The target is an HNH nuclease domain-containing protein.

Target sequence: MSGLVRNAGKTCSVNSCERPAHCKSMCQMHYLRLYKTGSLEAKSPLDRLSSKYMVDDSTGCWNWLAYINPDGYGMFKHKGMMTLAHKASYEILVKNVPDGFELDHLCHNRKCVNPKHLRVVTHTVNVWNRIKPVSSTGVMGVSVRESGKYRATLTRNGDVIFRKEFETLSEATAAVEKARYEFEGK

Starting binder: QLQILEWMFKDSQGEIRLLSLEARPYIDKDSGNLMAEVSIYDEDDDMLAMAIITELDDYIDIEINQPNYKATIRAKLLENGEVEAEIVELQV

This is the structural model for those sequences.
């Protein structure tokens, strides 16, 4: 059983460490590291990351095992700061994500840190690609008229950029999806 | 008001591990109860979990609330110095 050395007046002798000293003038973290590996060198970011997720073979998702914030996203210390774990994973394994961009989960699993399940998007595009429907038909942008016809509507920045009525839900759905695709710069 | 507690142990695989607990006490403005946010770190200083401790008149509640599970443990210090604890909520 380890002893408690909280505010005992000594700090760890390892350079730049502010943890309380415990055994042999080192904090328990550095003492354990030296004991287990023979070195005071910290694990690489990749080694730390690799121990914090588990692969789900059925989906290919890398499910986060450490702290998950209230919004359901994993958190990981990256470059000295608590960072979204999927962003940290992407930056460690692929490349830095530029300011003004964020990562969207293609798998729709907030705990996933597999870079192959992530895409770089602007904040505006990510908001539009959320799955939750906002209409009575269950299809975003498609409503039912009193006539029984289906109205497909695409609005951007307060402006209606597409609006047309169709006899079936299927037709209206296809129309609004086509309009979204054309607007988003394909 | 930061309180730090460290604990070394062997896990089920025989590996020696370290947990570091950092407690940040506060008063909940809605209830007036004394509370503590406890952050739990591993030997790499990576955050594993967070718990909320609530002090009540005769017991404390220890809540671990993650999106994939929730557990609340209620602990009471008895007059004979023993601790009585029970799980009062568990969702997986």
């Amino acid at each position: 059983m380890s002893g408690l050395v909280r505010n005992a007046g000594k700090t760890c002798s390892v350079n730049s460490c502010e943890r309380p000293a415990h055994c042999k003038s080192m904090c328990q973290m550095h003492y354990l590291r030296l004991y287990k590996t023979g070195s005071l060198e910290a694990k690489s970011p990749l080694d730390r990351l690799s121990s914090k997720y588990m692969v789900d073979d059925s989906t290919g998702c890398w499910n986060w095992l450490a702290y998950i914030n209230p919004d359901g996203y994993g958190m990981f210390k990256h470059k000295g700061m608590m960072t979204l774990a999927h962003k940290a994973s992407y930056e460690i394994l692929v490349k830095n994500v530029p300011d003004g961009f964020e990562l969207d989960h293609l798998c729709h699993n907030r705990k996933c840190v597999n870079p192959k399940h992530l895409r770089v998007v602007t904040h505006t595009v990510n908001v539009w690609n959320r799955i939750k429907p906002v209409s009575s038909t269950g299809v975003m942008g498609v409503s039912v008229r009193e006539s029984g016809k289906y109205r497909a509507t695409l609005t951007r920045n307060g402006d209606v950029i597409f609006r047309k009525e169709f006899e079936t839900l299927s037709e209206a759905t296809a129309a609004v999806e086509k309009a979204r695709y054309e607007f988003e710069g394909k | 008001q930061l309180q730090i507690l460290e604990w070394m142990f062997k896990d089920s695989q025989g590996e020696i591990r370290l947990l570091s607990l950092e407690a940040r006490p506060y008063i909940d403005k809605d209830s007036g109860n004394l509370m503590a946010e406890v952050s739990i770190y591993d030997e790499d200083d990576d955050m594993l979990a967070m718990a909320i401790i609530t002090e009540l008149d005769d017991y404390i509640d220890i809540e671990i609330n993650q999106p994939n599970y929730k557990a609340t443990i209620r602990a009471k210090l008895l007059e004979n110095g023993e601790v009585e604890a029970e799980i009062v909520e568990l969702q997986v």

All structures and binding effects here are predictions from computer models of the interface, not measurements.

## Trial 1: Position 42

What happens when the binder's loop residue Asp42 becomes Leu?

Result: The modelled interface deteriorates sharply against the reference, the best design so far, which here is the starting binder. Asp42 forms a salt bridge with the target's Lys52, and with Leu there is no reliable binding pose at all. Leu is similar in size but uncharged, so the charge pair is probably an important anchor.

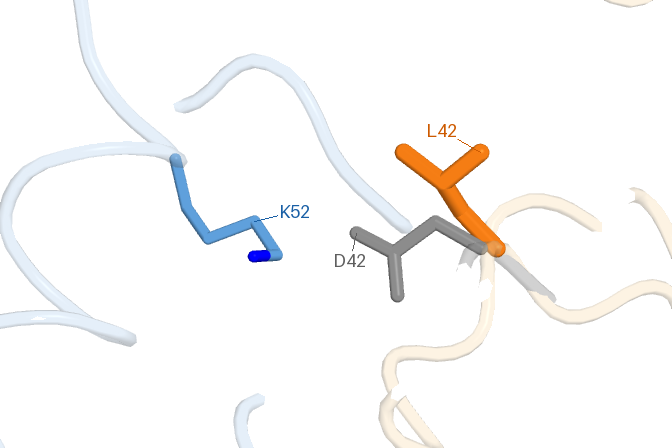
Asp42→Leu beside the target's Lys52, with the old side chain in gray, the new one in orange and target residues in blue. These views use one predicted model apiece and draw its polar contacts as dashes; the text follows the consensus of the predictions, so the two can differ.

## Trial 2: Position 18

How does Leu18→Thr fare in the binder's second strand?

Result: The modelled interface deteriorates. Leu18 rests against Gln28 and Met29 on a target helix, while Thr reaches only Gln28. The binder's Glu6 gains a hydrogen bond to the Gln28 backbone, but that apparently cannot make up for a shorter, more polar side chain at 18.

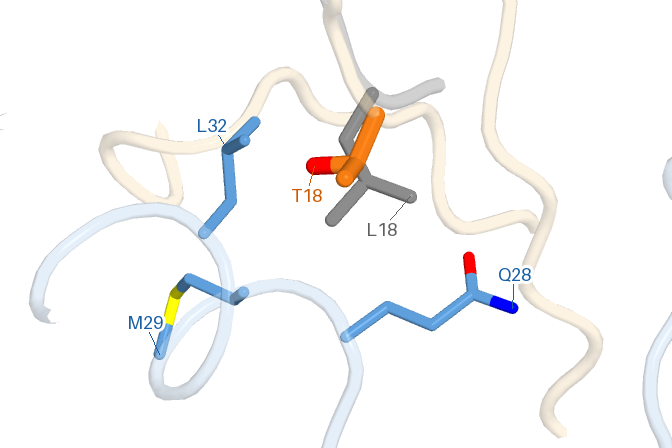
Leu18→Thr with the target's Gln28, Met29 and Leu32.

## Trial 3: Position 2

Does Leu2→Ile, in a loop at the binder's N-terminus, make a difference?

Result: The modelled interface is essentially unchanged. Neither side chain keeps a steady contact with the target, so moving the branch point probably has little to act on.

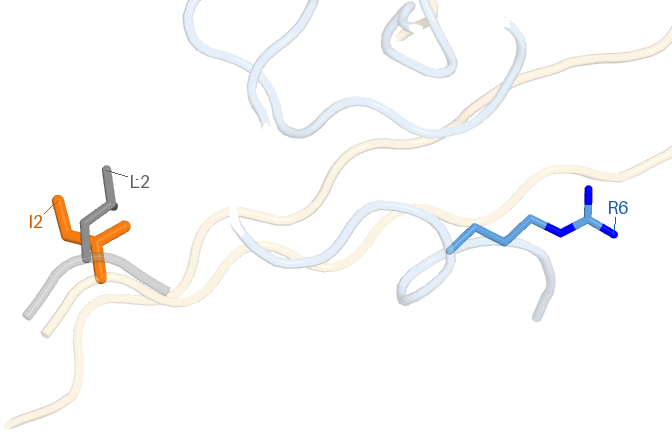
Leu2→Ile near the target's Arg6.

## Trial 4: Position 47

What does Met47→Tyr do in the loop before the binder's fourth strand?

Result: The modelled interface holds about level. Both residues pack against the target's Tyr67 and Met82, though Tyr lacks Met47's backbone hydrogen bond with Tyr67. An aromatic ring seems an adequate stand-in for Met on this hydrophobic patch, but the reference stays.

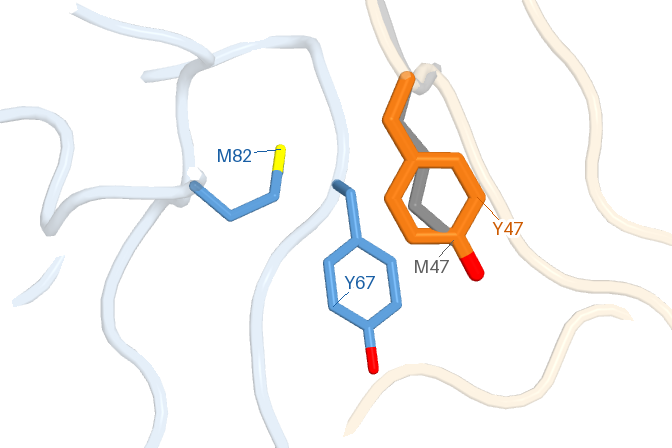
Met47→Tyr with the target's Tyr67 and Met82.

## Trial 5: An aromatic at 2

What about putting a ring near the binder's N-terminus, with Leu2→Tyr?

Result: Little changes in the modelled interface. Tyr, like Leu and Ile, finds no lasting partner on the target, suggesting that this position contributes little.

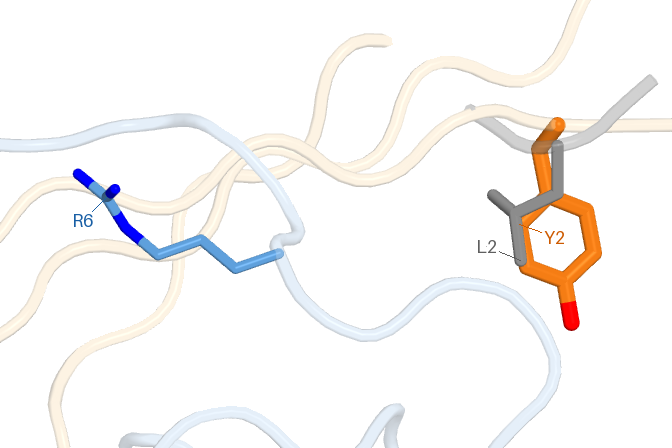
Leu2→Tyr near the target's Arg6.

## Trial 6: Positions 18 and 20

How do Leu18→Ile and Ser20→Asp behave together in the binder's second strand?

Result: The pair makes the modelled interface deteriorate. Ile18 leaves the target's Gln28 and Met29 for Tyr31 and Leu32. Asp20 replaces Ser's hydrogen bond to the target's Arg19 with a salt bridge and also touches Gln28, while the binder's Met47 loses the target's Met82. The swaps cannot be judged separately, although Ile, like Thr, branches close to the backbone and misses Met29, which may matter.

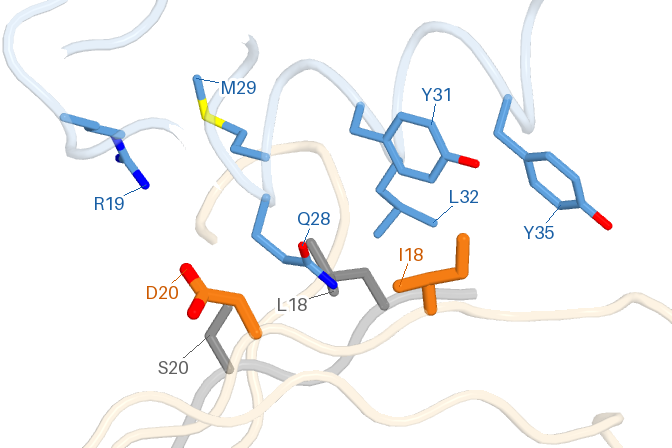
Leu18→Ile and Ser20→Asp with target residues including Arg19, Gln28, Met29, Tyr31 and Leu32.

## Trial 7: Position 49

What follows from Ala49→Lys in the binder's fourth strand?

Result: The modelled interface improves greatly, and this design becomes the reference. The local contacts do not explain why, since Ala and Lys both only graze the target's Tyr67.

The changes lie elsewhere. The binder's Glu6 gains a backbone hydrogen bond with the target's Leu4, and Trp7 bonds to the backbones of the target's Met1 and Ser2. The binder's Pro67 loses the target's Ile68. Lys49 may act indirectly, through the binder's shape or seating.

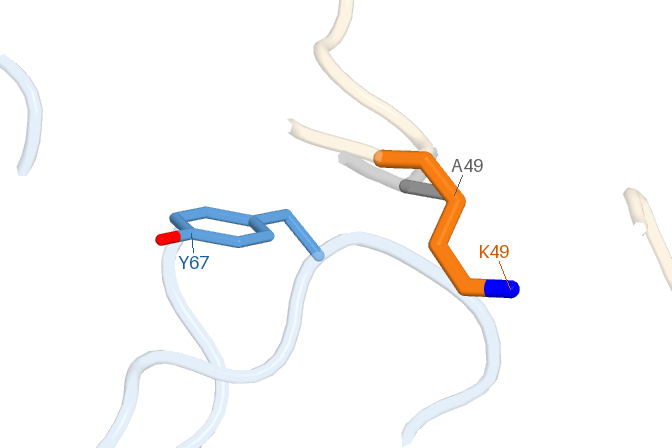
Ala49→Lys beside the target's Tyr67.

## Trial 8: Positions 5 and 66

With Lys49 in place, what do Leu5→Tyr in the binder's first strand and Gln66→Met in its fifth do?

Result: The modelled interface improves, and both swaps join the reference. Leu5 scarcely reached the target's Gly3, whereas the broad Tyr ring lies against Gly3 and Leu4. Gln66 made a hydrogen bond to the backbone of the target's Leu65; Met instead packs against Leu65 and Lys52, whose long carbon stem can suit a hydrophobic neighbour.

The pose shifts too. The binder's Ile4 forms a backbone hydrogen bond with the target's Val5, Glu6 switches its backbone partner from Leu4 to Gly3, and Trp7 loses its bond to Met1. The binder's Arg17 ends up near the like-charged target Lys43. Added packing plausibly helps, but neither swap can be credited alone.

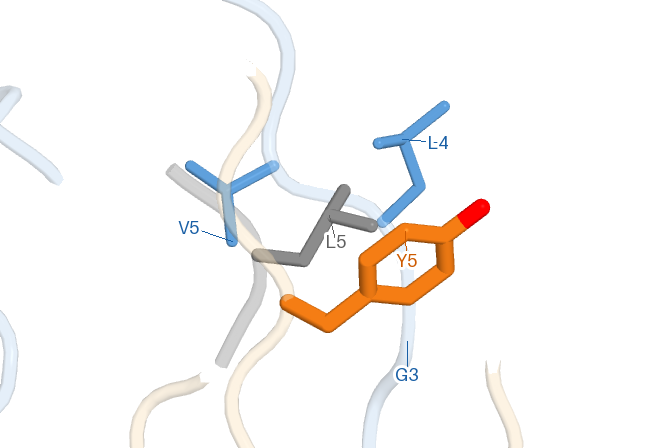
Leu5→Tyr with the target's Gly3, Leu4 and Val5.

## Trial 9: Positions 49 and 55

What if the binder's Lys49→Ala is combined with Glu55→Thr in a loop?

Result: A large deterioration of the modelled interface follows. Position 49 still only brushes the target's Tyr67, and neither residue at 55 holds a target contact. Yet the pose moves: the binder's Leu48 and Met66 lose the target's Ala66 and Lys52, respectively, while its Pro67 picks up the target's Ile68 and Lys111. Losing Lys49 is a likely cause, though this trial cannot separate the swaps.

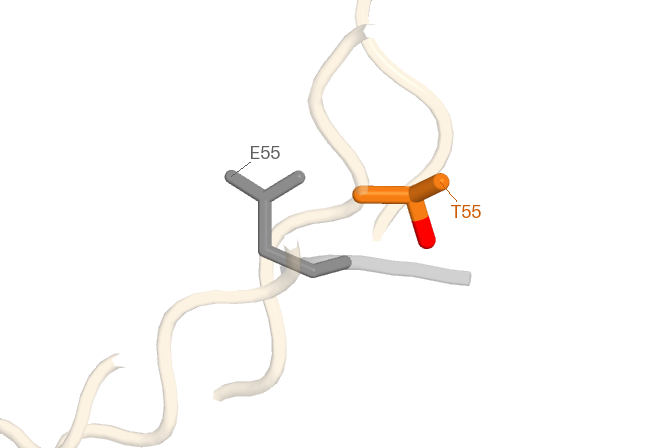
Glu55→Thr, with no target residue close enough to draw.

## Trial 10: Position 48

How does the binder's fourth strand respond to Leu48→Arg?

Result: The modelled interface deteriorates severely. Arg keeps Leu's packing against the target's Lys52 and Ala66, and its backbone hydrogen bond with Tyr67. But it brings a positive charge close to Lys52, which also loses contact with the binder's Met66. Repulsion probably outweighs gains elsewhere, including a salt bridge from the binder's Glu22 to the target's Arg19.

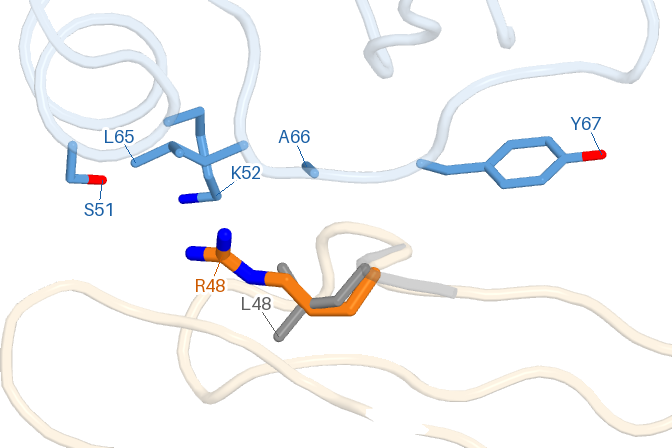
The binder's Leu48→Arg with target residues including Lys52, Ala66 and Tyr67.

## Trial 11: Positions 6 and 18

What comes of Glu6→Lys and Leu18→Arg in the binder's first two strands?

Result: Together they make the modelled interface deteriorate. Glu6 had a salt bridge with the target's Arg19, a backbone hydrogen bond with Gly3, and packing against Val5 and Gln28. Leu18 covered Gln28 and Met29. Neither replacement holds any steady contact, and in the shifted pose the binder's Ile4 and Tyr5 lose packing too. Reversing a charge near Arg19 and putting one on a hydrophobic contact could each hurt, in unknown shares.

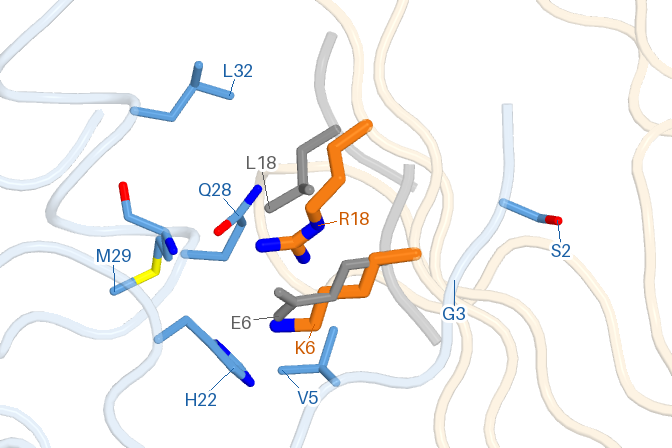
Glu6→Lys and Leu18→Arg with target residues including Gly3, Val5, Gln28 and Met29.

## Trial 12: Position 49 alone

What does the binder's Lys49→Ala do by itself?

Result: The modelled interface again deteriorates by a wide margin, so a large loss does not require Glu55→Thr. Contact with the target's Tyr67 remains marginal, but the pose shifts. The binder's Ile4 loses its backbone bond with the target's Val5, and Tyr5 comes off Gly3 and Leu4. As in both earlier designs with Ala49, the binder's Pro67 sits against the target's Ile68, hinting that Lys49 favors a different seating.

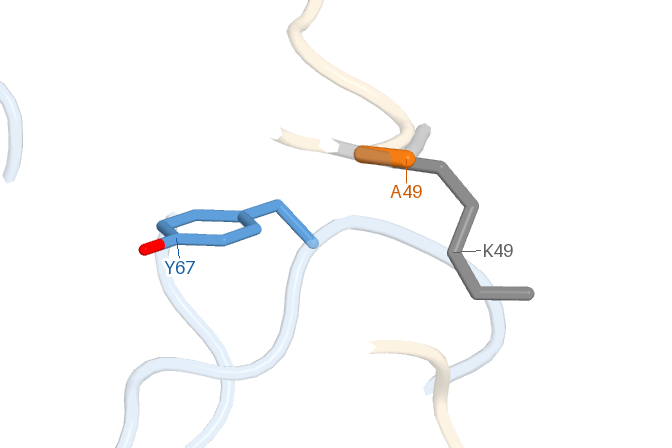
Lys49→Ala beside the target's Tyr67.

## Trial 13: A small residue at 47

What happens when the binder's loop is trimmed by Met47→Ala?

Result: The modelled interface deteriorates. Ala touches the target's Tyr67, Met75 and Met82, but the backbone hydrogen bond with Tyr67 goes. As the pose shifts, the binder's Ile4 and Glu6 lose their backbone bonds with the target's Val5 and Gly3. Tyr47 also lacked the Tyr67 bond at no clear cost, albeit in the starting design, so side-chain bulk is the likelier explanation.

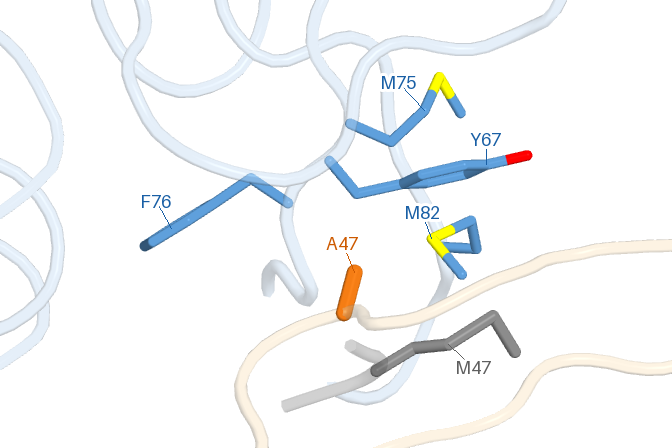
Met47→Ala with the target's Tyr67, Met75, Phe76 and Met82.

## Trial 14: Position 60

Does Ile60→Val in the binder's fifth strand matter?

Result: The modelled interface stays much the same. Neither residue engages the target, and Val, just one carbon shorter, probably suits the strand equally well.

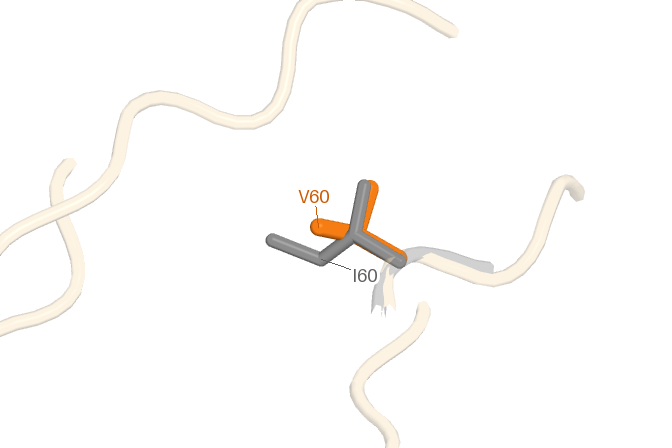
Ile60→Val, with no target residue within drawing range.

## Trial 15: Position 68

What is the effect of Asn68→Tyr in a binder loop?

Result: No clear change appears in the modelled interface. Asn makes no steady target contact and neither does the larger Tyr, so the ring seems to go unused.

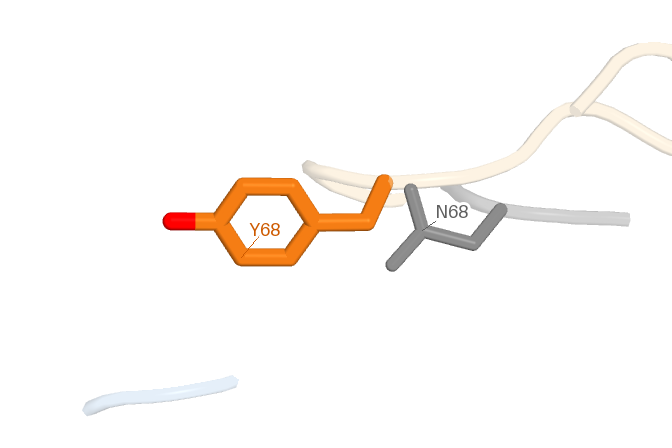
Asn68→Tyr, with no target residue near enough to show.

## Trial 16: Position 7

How does Trp7→Phe play out in the binder's first strand?

Result: The modelled interface comes out about even, and the reference stands. Trp covers the target's Met1 and Ser2, while the smaller Phe touches only Ser2. Elsewhere, the binder's Glu43 gains a salt bridge with the target's Lys36, and its Arg17 is no longer close to the target's Lys43. These changes may offset the lost packing, or Met1 may simply matter little.

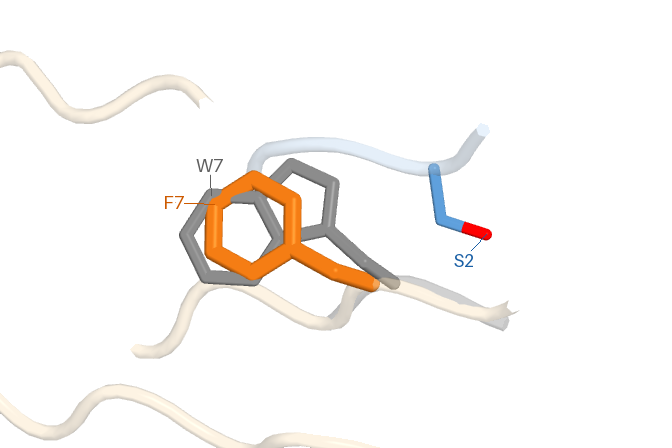
Trp7→Phe beside the target's Ser2, with the old binder overlaid on the new pose.

## What this target wants

The best design is the reference from trial 8, carrying Leu5→Tyr, Ala49→Lys and Gln66→Met. Its modelled interface is confidently predicted and greatly improved over the start.

Final binder: QLQIYEWMFKDSQGEIRLLSLEARPYIDKDSGNLMAEVSIYDEDDDMLKMAIITELDDYIDIEINMPNYKATIRAKLLENGEVEAEIVELQV

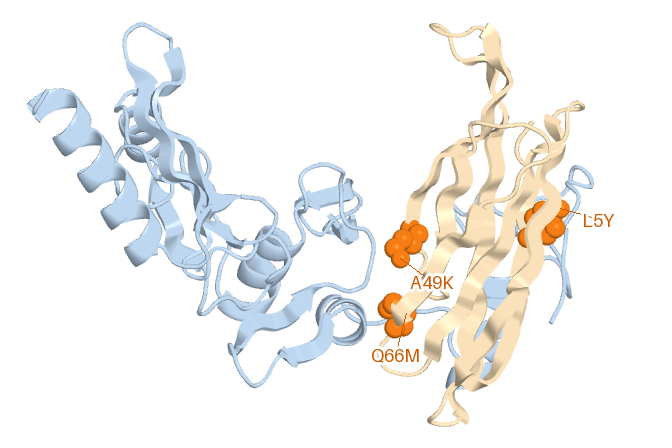
The final complex, with the target in pale blue, the binder in pale orange and side chains that differ from the start as orange spheres.

The predictions favor acidic side chains facing the target's positive charges. The binder's Asp42 has the most direct support. Its untested neighbours Asp44, Asp45 and Asp46 collectively pair with the target's Arg19, Lys43, Arg48, Lys52 and Lys77, and the binder's Glu6 and Glu15 meet Arg19 and Lys36.

They also favor hydrophobic packing: binder Leu18 against the target's Gln28 and Met29, a bulky Met or Tyr at binder position 47 against Tyr67, and binder Leu48 beside Lys52 and Ala66. Tyr5 and Met66 help as a pair, and either Trp or Phe serves at 7. Backbone hydrogen bonds join the binder to the target's N-terminal segment and Tyr67. Lys is strongly preferred to Ala at binder position 49, despite hardly touching the target.

The models argue against replacing Asp42 with a hydrophobic residue, placing positive charge beside the target's Lys52, making binder positions 6 and 18 both basic, or shrinking 18 or 47. Binder positions 2, 60 and 68 tolerate the swaps tried but offer no predicted gain.